Designing a Minibinder for a Bacterial 4Fe-4S Ferredoxin-Type Protein

A glutamine stands among alanines and leucines on a helical face of the target, a bacterial 4Fe-4S ferredoxin-type domain-containing protein. The starting design, an 83-residue minibinder, covers this face with several β-strands and a helix. All structures and binding effects described here are computed, and none has been measured.

Target sequence: MGYHEWKSCIDACLQCAAVCNHCAASCTQEDDVNMMANCIALDMQCAAVCYTAAQLMSMGSDKAKAMCVICAELCEACGNECGKHDMKHCQECSQLCLACAQECRKMAA

Starting binder: SKKSLSMTLDKNNTLTTEYKKDDLSIKLEQKVDVDKKDDKATVTATKMTITHKGETFIFPNIPLQIIIKASGPHELALSAAKN

Backbone model:
Amino acid sequence: MGYHEWKSCIDACLQCAAVCNHCAASCTQEDDVNMMANCIALDMQCAAVCYTAAQLMSMGSDKAKAMCVICAELCEACGNECGKHDMKHCQECSQLCLACAQECRKMAA
Amino acid sequence: SKKSLSMTLDKNNTLTTEYKKDDLSIKLEQKVDVDKKDDKATVTATKMTITHKGETFIFPNIPLQIIIKASGPHELALSAAKN
């Protein structure tokens, strides 16, 4: 149990959190920020949950699996929302969020 | 699977995003600081509250911040409310 055993999921969550932060910041620079509102909202929540999940897994918390269930749900929601938009930052975020959701489901299983 | 996403701005300049699905609720509270001189609003995450299957997790220090136009937080809250 712990860091080495969960490293694949930890890395996926950290990568996903970073791309969600990048996507949220990039969405605020789009001409039609109103169309980006749901994407921004989910990006911010997804980044927060992914950083938290990585932290709990790294520390060997017995709450890590519960947080990964939550993380998988939010990463799937964020990935699906971002995937609706053609911008590169949205498509990159969608790909990494959906991959992270799969890693989190494996970890929580 | 009933999902909802809301974003609301209150009188204390707190922008709250809430995601709900089944037994899951994720609330992210963010403080808005408007700089009209530079036409910027700094939106800083301050607290995340997660309730899942009757269990509650509270995270009081979230190092997340974005900068948008001064009118942005209000516009985002109006746009999200329509969904």

The glutamine is the target's Gln45, and in the starting model it forms backbone hydrogen bonds with the binder's Thr17 and Ile26. Each round makes one mutation in the binder and compares the result with the working design, the best version so far, which at first is the starting sequence.

Round 1. Predicted binding after Tyr19Leu is far worse than that of the working design. On the binder's second strand, Tyr19 lies against the target's Leu42, Glu73, Leu74 and Ala77 and hydrogen-bonds to Glu73. The variant cannot be placed reliably on the target. Leucine is hydrophobic, but it probably replaces neither the broad ring nor its hydroxyl.

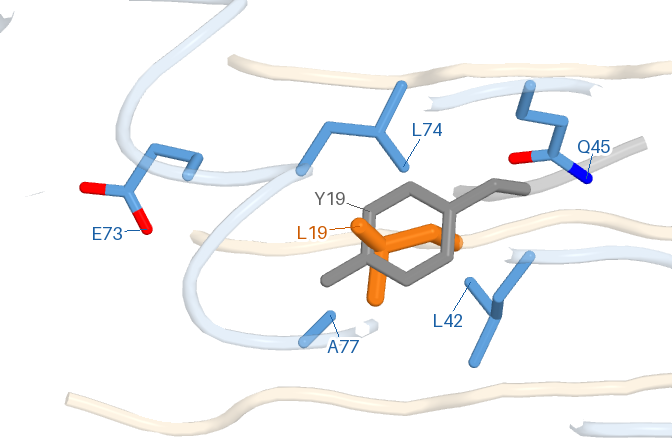
Tyr19Leu near the target's Leu42, Glu73, Leu74 and Ala77, with the old side chain gray, the new one orange and target residues blue. Throughout, dashed lines are the polar contacts of just the one model drawn; the text counts only contacts that most of the models share.

Round 2. After Ser79Ala, the binder is expected to bind about as before, and the working design stands. Ser79, in the binder's helix, touches the target's Asn34 and hydrogen-bonds to it. Alanine keeps the contact but loses the bond, while binder Thr17 trades its packing against Gln45 for a further hydrogen bond. The serine hydroxyl appears dispensable.

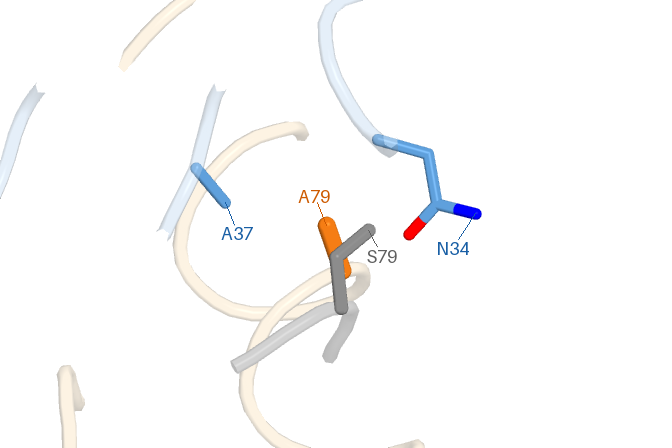
Ser79Ala beside the target's Asn34 and Ala37.

Round 3. Thr17Phe weakens predicted binding severely and is dropped. Thr17, on the second strand, fits against the target's Ala41 and Gln45 and shares a backbone hydrogen bond with the latter. With phenylalanine, no dependable model of the complex emerges. A plausible reason is that the ring needs more room than this close approach allows.

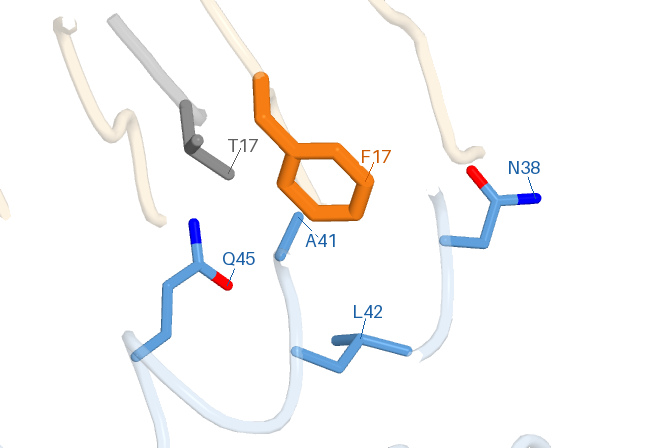
Thr17Phe near the target's Asn38, Ala41, Leu42 and Gln45.

Round 4. Judged against the working design, the Met48Glu variant's computed hold on the target is much looser. Met48 reaches from the fourth strand to the target's Ala48 and Val49, neither of which can compensate a charge. The variant has no trustworthy bound arrangement, perhaps because of the cost of stripping water from a carboxylate there.

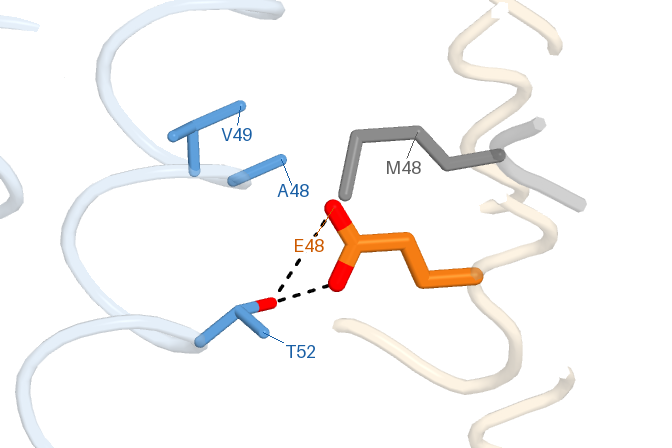
Met48Glu facing the target's Ala48, Val49 and Thr52.

Round 5. Modelled binding after Leu5Asn is on par with that of the working design, which is retained. Leu5, on the first strand, touches the target's Asn38, Ala41 and Leu42, whereas asparagine keeps only Leu42. Elsewhere, binder Leu28 gains the target's Ala48, binder Leu76 gains Ile40, and the contacts around Gln45 shift. These adjustments may offset the loss, or position 5 may simply contribute little.

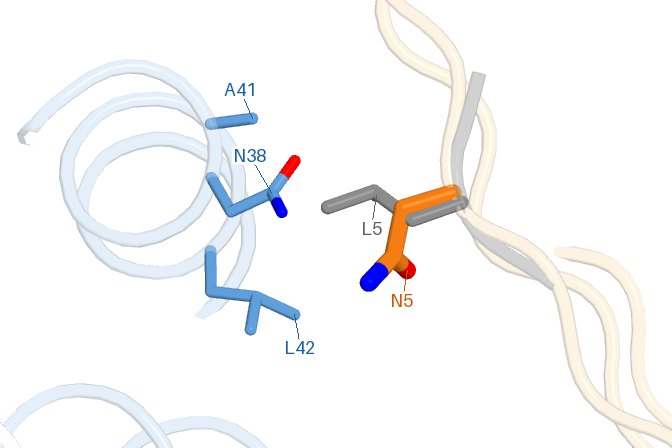
Leu5Asn beside the target's Asn38, Ala41 and Leu42.

Round 6. After Tyr19Met, the binder is predicted to bind far more loosely. Methionine is long and flexible, yet like leucine it yields no reliable complex. The patch formed by the target's Leu42, Glu73, Leu74 and Ala77 seems to need more than hydrophobic bulk. Both replacements remove the ring and the hydroxyl together, so their contributions cannot be separated. Tyr19 stays.

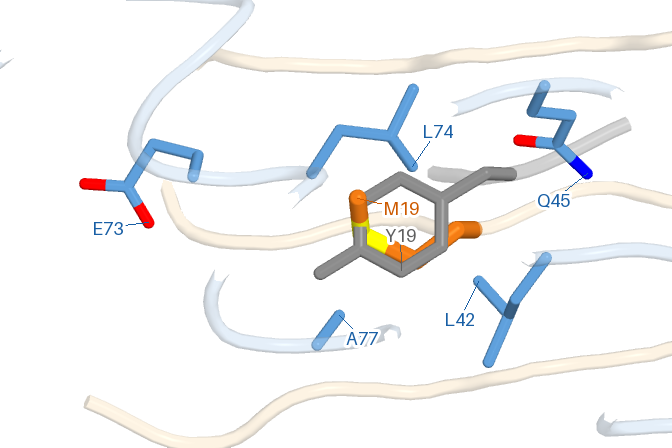
Tyr19Met near the target's Leu42, Glu73, Leu74 and Ala77.

Round 7. Lys3Arg strengthens predicted binding, and the variant becomes the working design. Lys3, in a loop near the binder's amino terminus, has no lasting contact with the target. Arginine forms salt bridges with the target's Glu73 and Glu76, although binder Asn83 loses its hydrogen bond to Asn38. The longer reach and broad guanidinium group may suit this acidic edge.

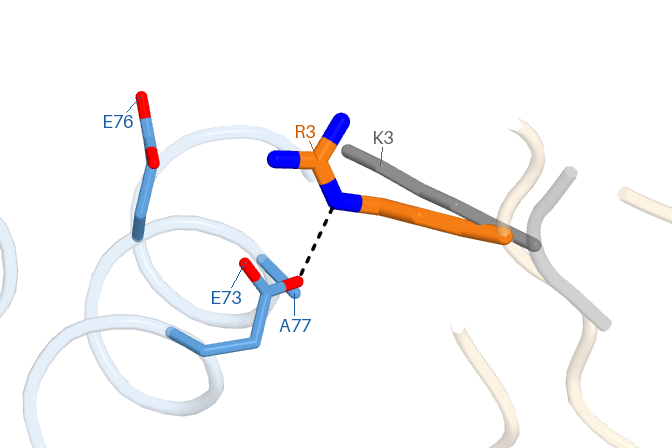
Lys3Arg near the target's Glu73, Glu76 and Ala77.

Round 8. Compared with the working design, the Gly72Val variant has a firmer predicted hold, so the mutation is carried forward. Gly72, in the binder's helix, makes no consistent contact. Valine meets the target's Thr28, and binder Glu75 now rests against Val33. The added nonpolar surface may help, as may the reduced backbone freedom that comes with replacing a glycine.

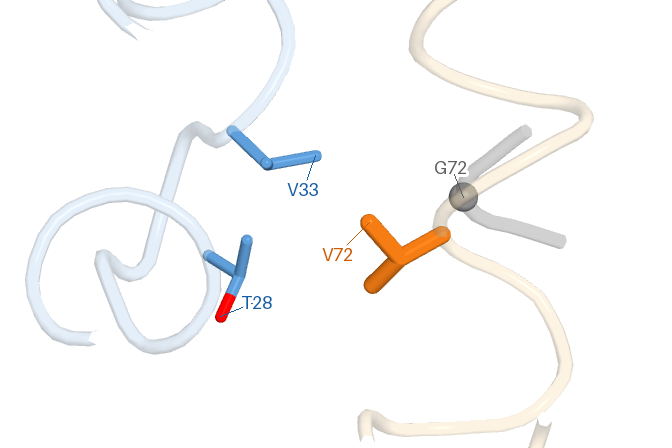
Gly72Val beside the target's Thr28 and Val33.

Round 9. Computed binding after Ser79Gly is about equal to that of the working design, which keeps its serine. Glycine gives up the hydrogen bond to the target's Asn34 and only grazes Asn34 and Ala37. Together with the alanine variant, this suggests that the side chain at position 79 adds little.

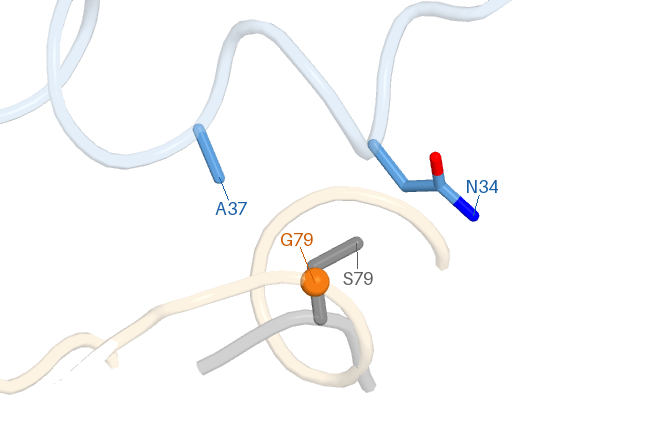
Ser79Gly near the target's Asn34 and Ala37.

Round 10. After Met7Glu, the binder is expected to bind more loosely, and the mutation is discarded. Met7, on the first strand, covers the target's Ala41. Glutamate makes only glancing contact with Ala37 and Ala41, and binder Val72 loses Thr28. As at position 48, a charge seems a poor match for a surface of methyl groups.

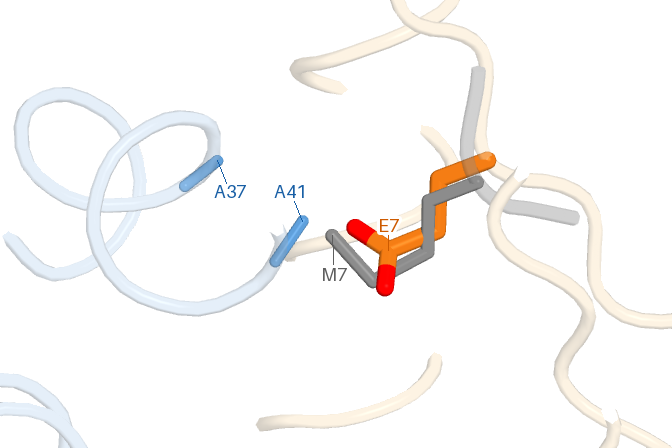
Met7Glu facing the target's Ala37 and Ala41.

Round 11. Ala80Val strengthens modelled binding and joins Arg3 and Val72 in the working design. Ala80, in the loop just beyond the binder's helix, has no stable contact, but valine reaches the target's Ala37. Its extra methyl groups probably fill a small gap. Binder Val72 loses Thr28 here too, so that contact is apparently not essential.

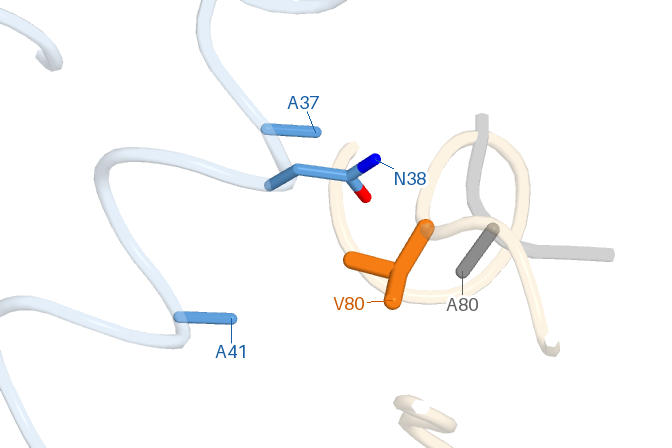
Ala80Val near the target's Ala37, Asn38 and Ala41.

Round 12. Against the working design, the predicted hold of the Arg3Lys variant is neither firmer nor looser, and arginine is kept. By this stage Arg3 lies against the target's Ala77 without its earlier salt bridges, and lysine makes no persistent contact. Reversing round 7 thus costs little, which suggests that arginine's advantage depends on the rest of the binder.

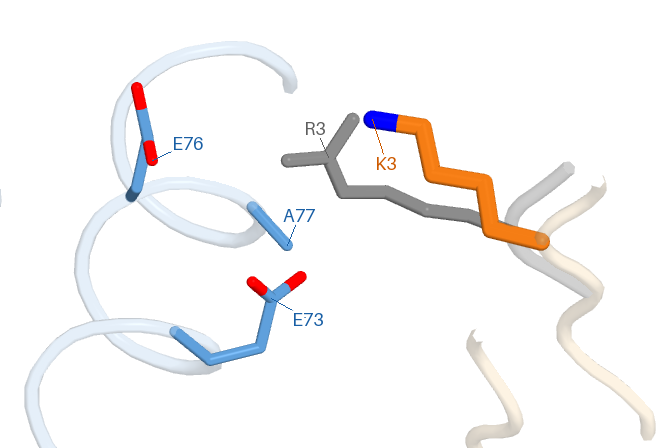
Arg3Lys near the target's Glu73, Glu76 and Ala77.

Round 13. Predicted binding after Ile62Asn is far worse than that of the working design, which is unchanged. Ile62, in a binder loop, merely brushes the target's Ala48, and asparagine has no regular contact at all. So small a change in contacts does not explain the result. Isoleucine may instead support the binder's own fold.

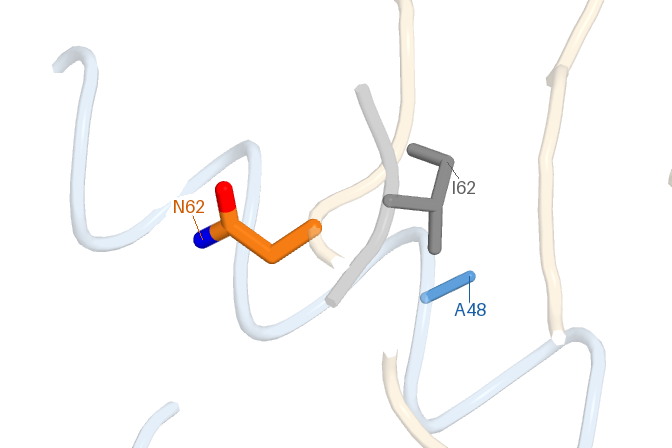
Ile62Asn near the target's Ala48.

Round 14. After Leu5Ile, the binder is expected to bind much as before, so leucine remains. Of leucine's partners on the target, Asn38, Ala41 and Leu42, isoleucine retains only Ala41, and binder His52 loses Val69. Since a polar and a β-branched replacement both leave the prediction about the same, position 5 appears tolerant.

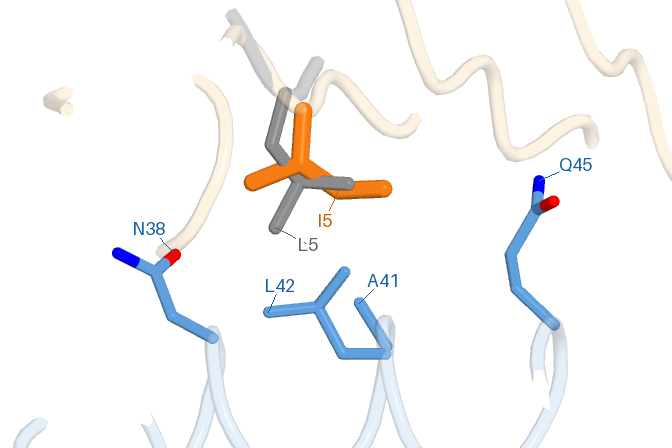
Leu5Ile beside the target's Asn38, Ala41, Leu42 and Gln45.

Round 15. Leu24Asn weakens computed binding and is not adopted. Leu24, on the third strand, lies against the target's Ile70 and Glu73, and asparagine holds neither. Binder His52 gains the target's Ala66, while binder Leu64 loses Tyr51. The likeliest cause is the loss of nonpolar cover for Ile70, which an amide cannot supply.

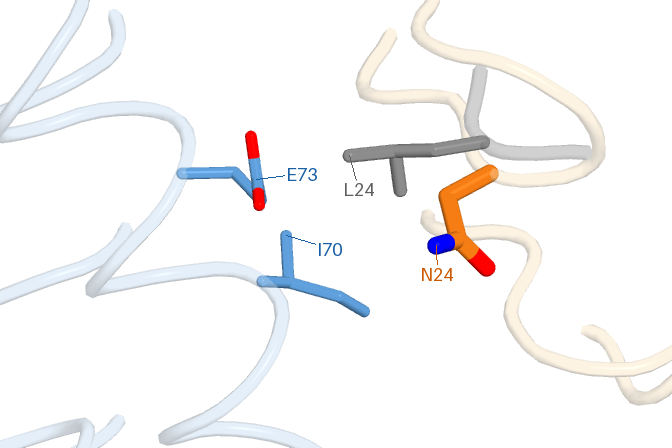
Leu24Asn near the target's Ile70 and Glu73.

Round 16. Judged against the working design, the Leu76Phe variant's predicted hold is much looser, and leucine stays. From the binder's helix, Leu76 contacts the target's Ala37 and Ile40. Phenylalanine keeps Ile40 but exchanges Ala37 for Thr28 and Val33. Binder Leu64 and Ile66 gain the target's Ala47 and Ala24, respectively, and binder His52 loses Val69. The added contacts do not explain the decline, though the larger ring may force a poorer fit.

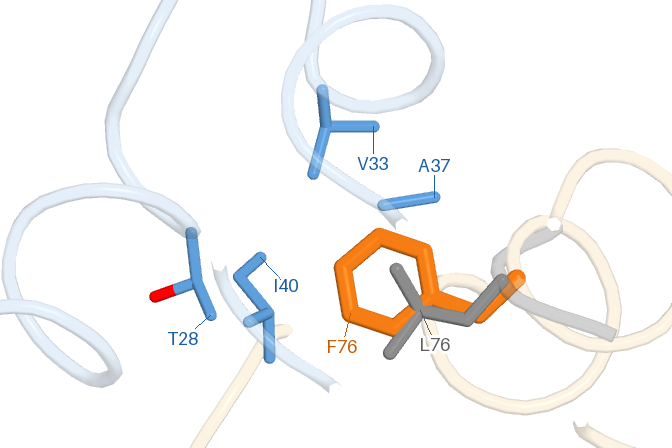
Leu76Phe among the target's Thr28, Val33, Ala37 and Ile40.

Round 17. Modelled binding after Ser79Asp is worse than that of the working design, so the mutation is set aside. Aspartate preserves both the contact and the hydrogen bond with the target's Asn34. Elsewhere binder Thr17, Leu28 and Leu64 gain interactions, and His52 again loses Val69. The contacts offer no clear cause, but because alanine and glycine are tolerated, the added charge or size may be responsible.

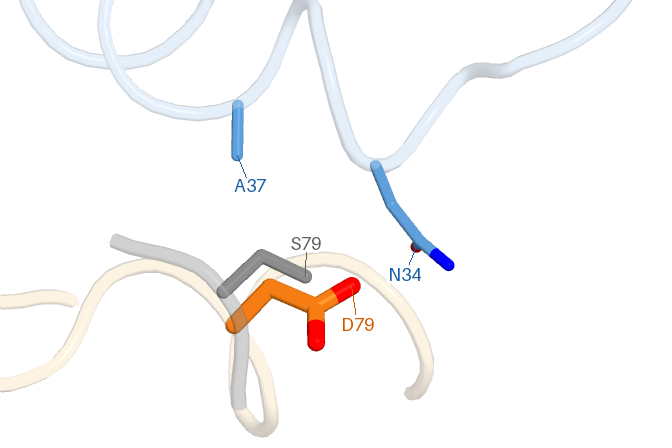
Ser79Asp beside the target's Asn34 and Ala37.

The best design overall is Lys3Arg/Gly72Val/Ala80Val. Its interface is modelled with confidence, and it is predicted to bind far better than the starting design.

Final binder: SKRSLSMTLDKNNTLTTEYKKDDLSIKLEQKVDVDKKDDKATVTATKMTITHKGETFIFPNIPLQIIIKASVPHELALSVAKN

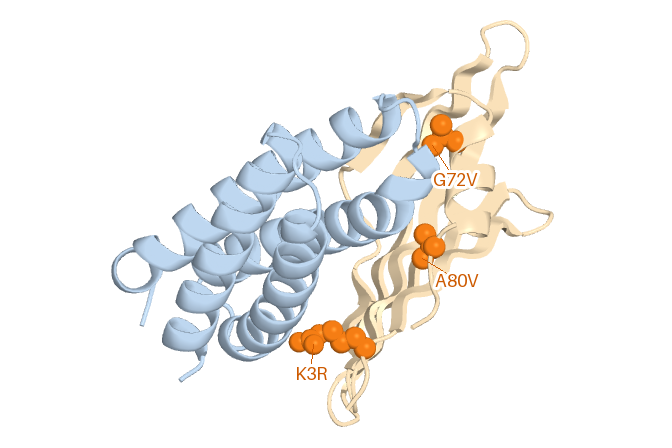
The final complex, with the target pale blue, the binder pale orange and the side chains that differ from the start shown as orange spheres.

For this target, the predictions favor a closely fitted, mostly nonpolar surface around Gln45, with the backbone hydrogen bonds from binder Thr17 and Ile26 in place. They favor tyrosine at binder position 19, spanning the target's Leu42, Leu74 and Ala77 and bonding to Glu73, and a compact residue at 17. Nonpolar side chains are preferred at binder positions 7, 24 and 48, which face the target's Ala41, Ile70 and Ala48 with Val49, respectively. Leucine suits position 76, against the target's Ala37 and Ile40, and isoleucine suits 62 despite its minimal contact.

At the margins of the binder, the predictions favor valine at 80, beside the target's Ala37, and at 72, although its contact with Thr28 does not persist. Position 3 ultimately accepts arginine or lysine, position 5 tolerates leucine, isoleucine or asparagine, and position 79 is best kept small and neutral. The changes to avoid are leucine or methionine at 19, phenylalanine at 17 or 76, asparagine at 24 or 62, and acidic residues at 7, 48 or 79.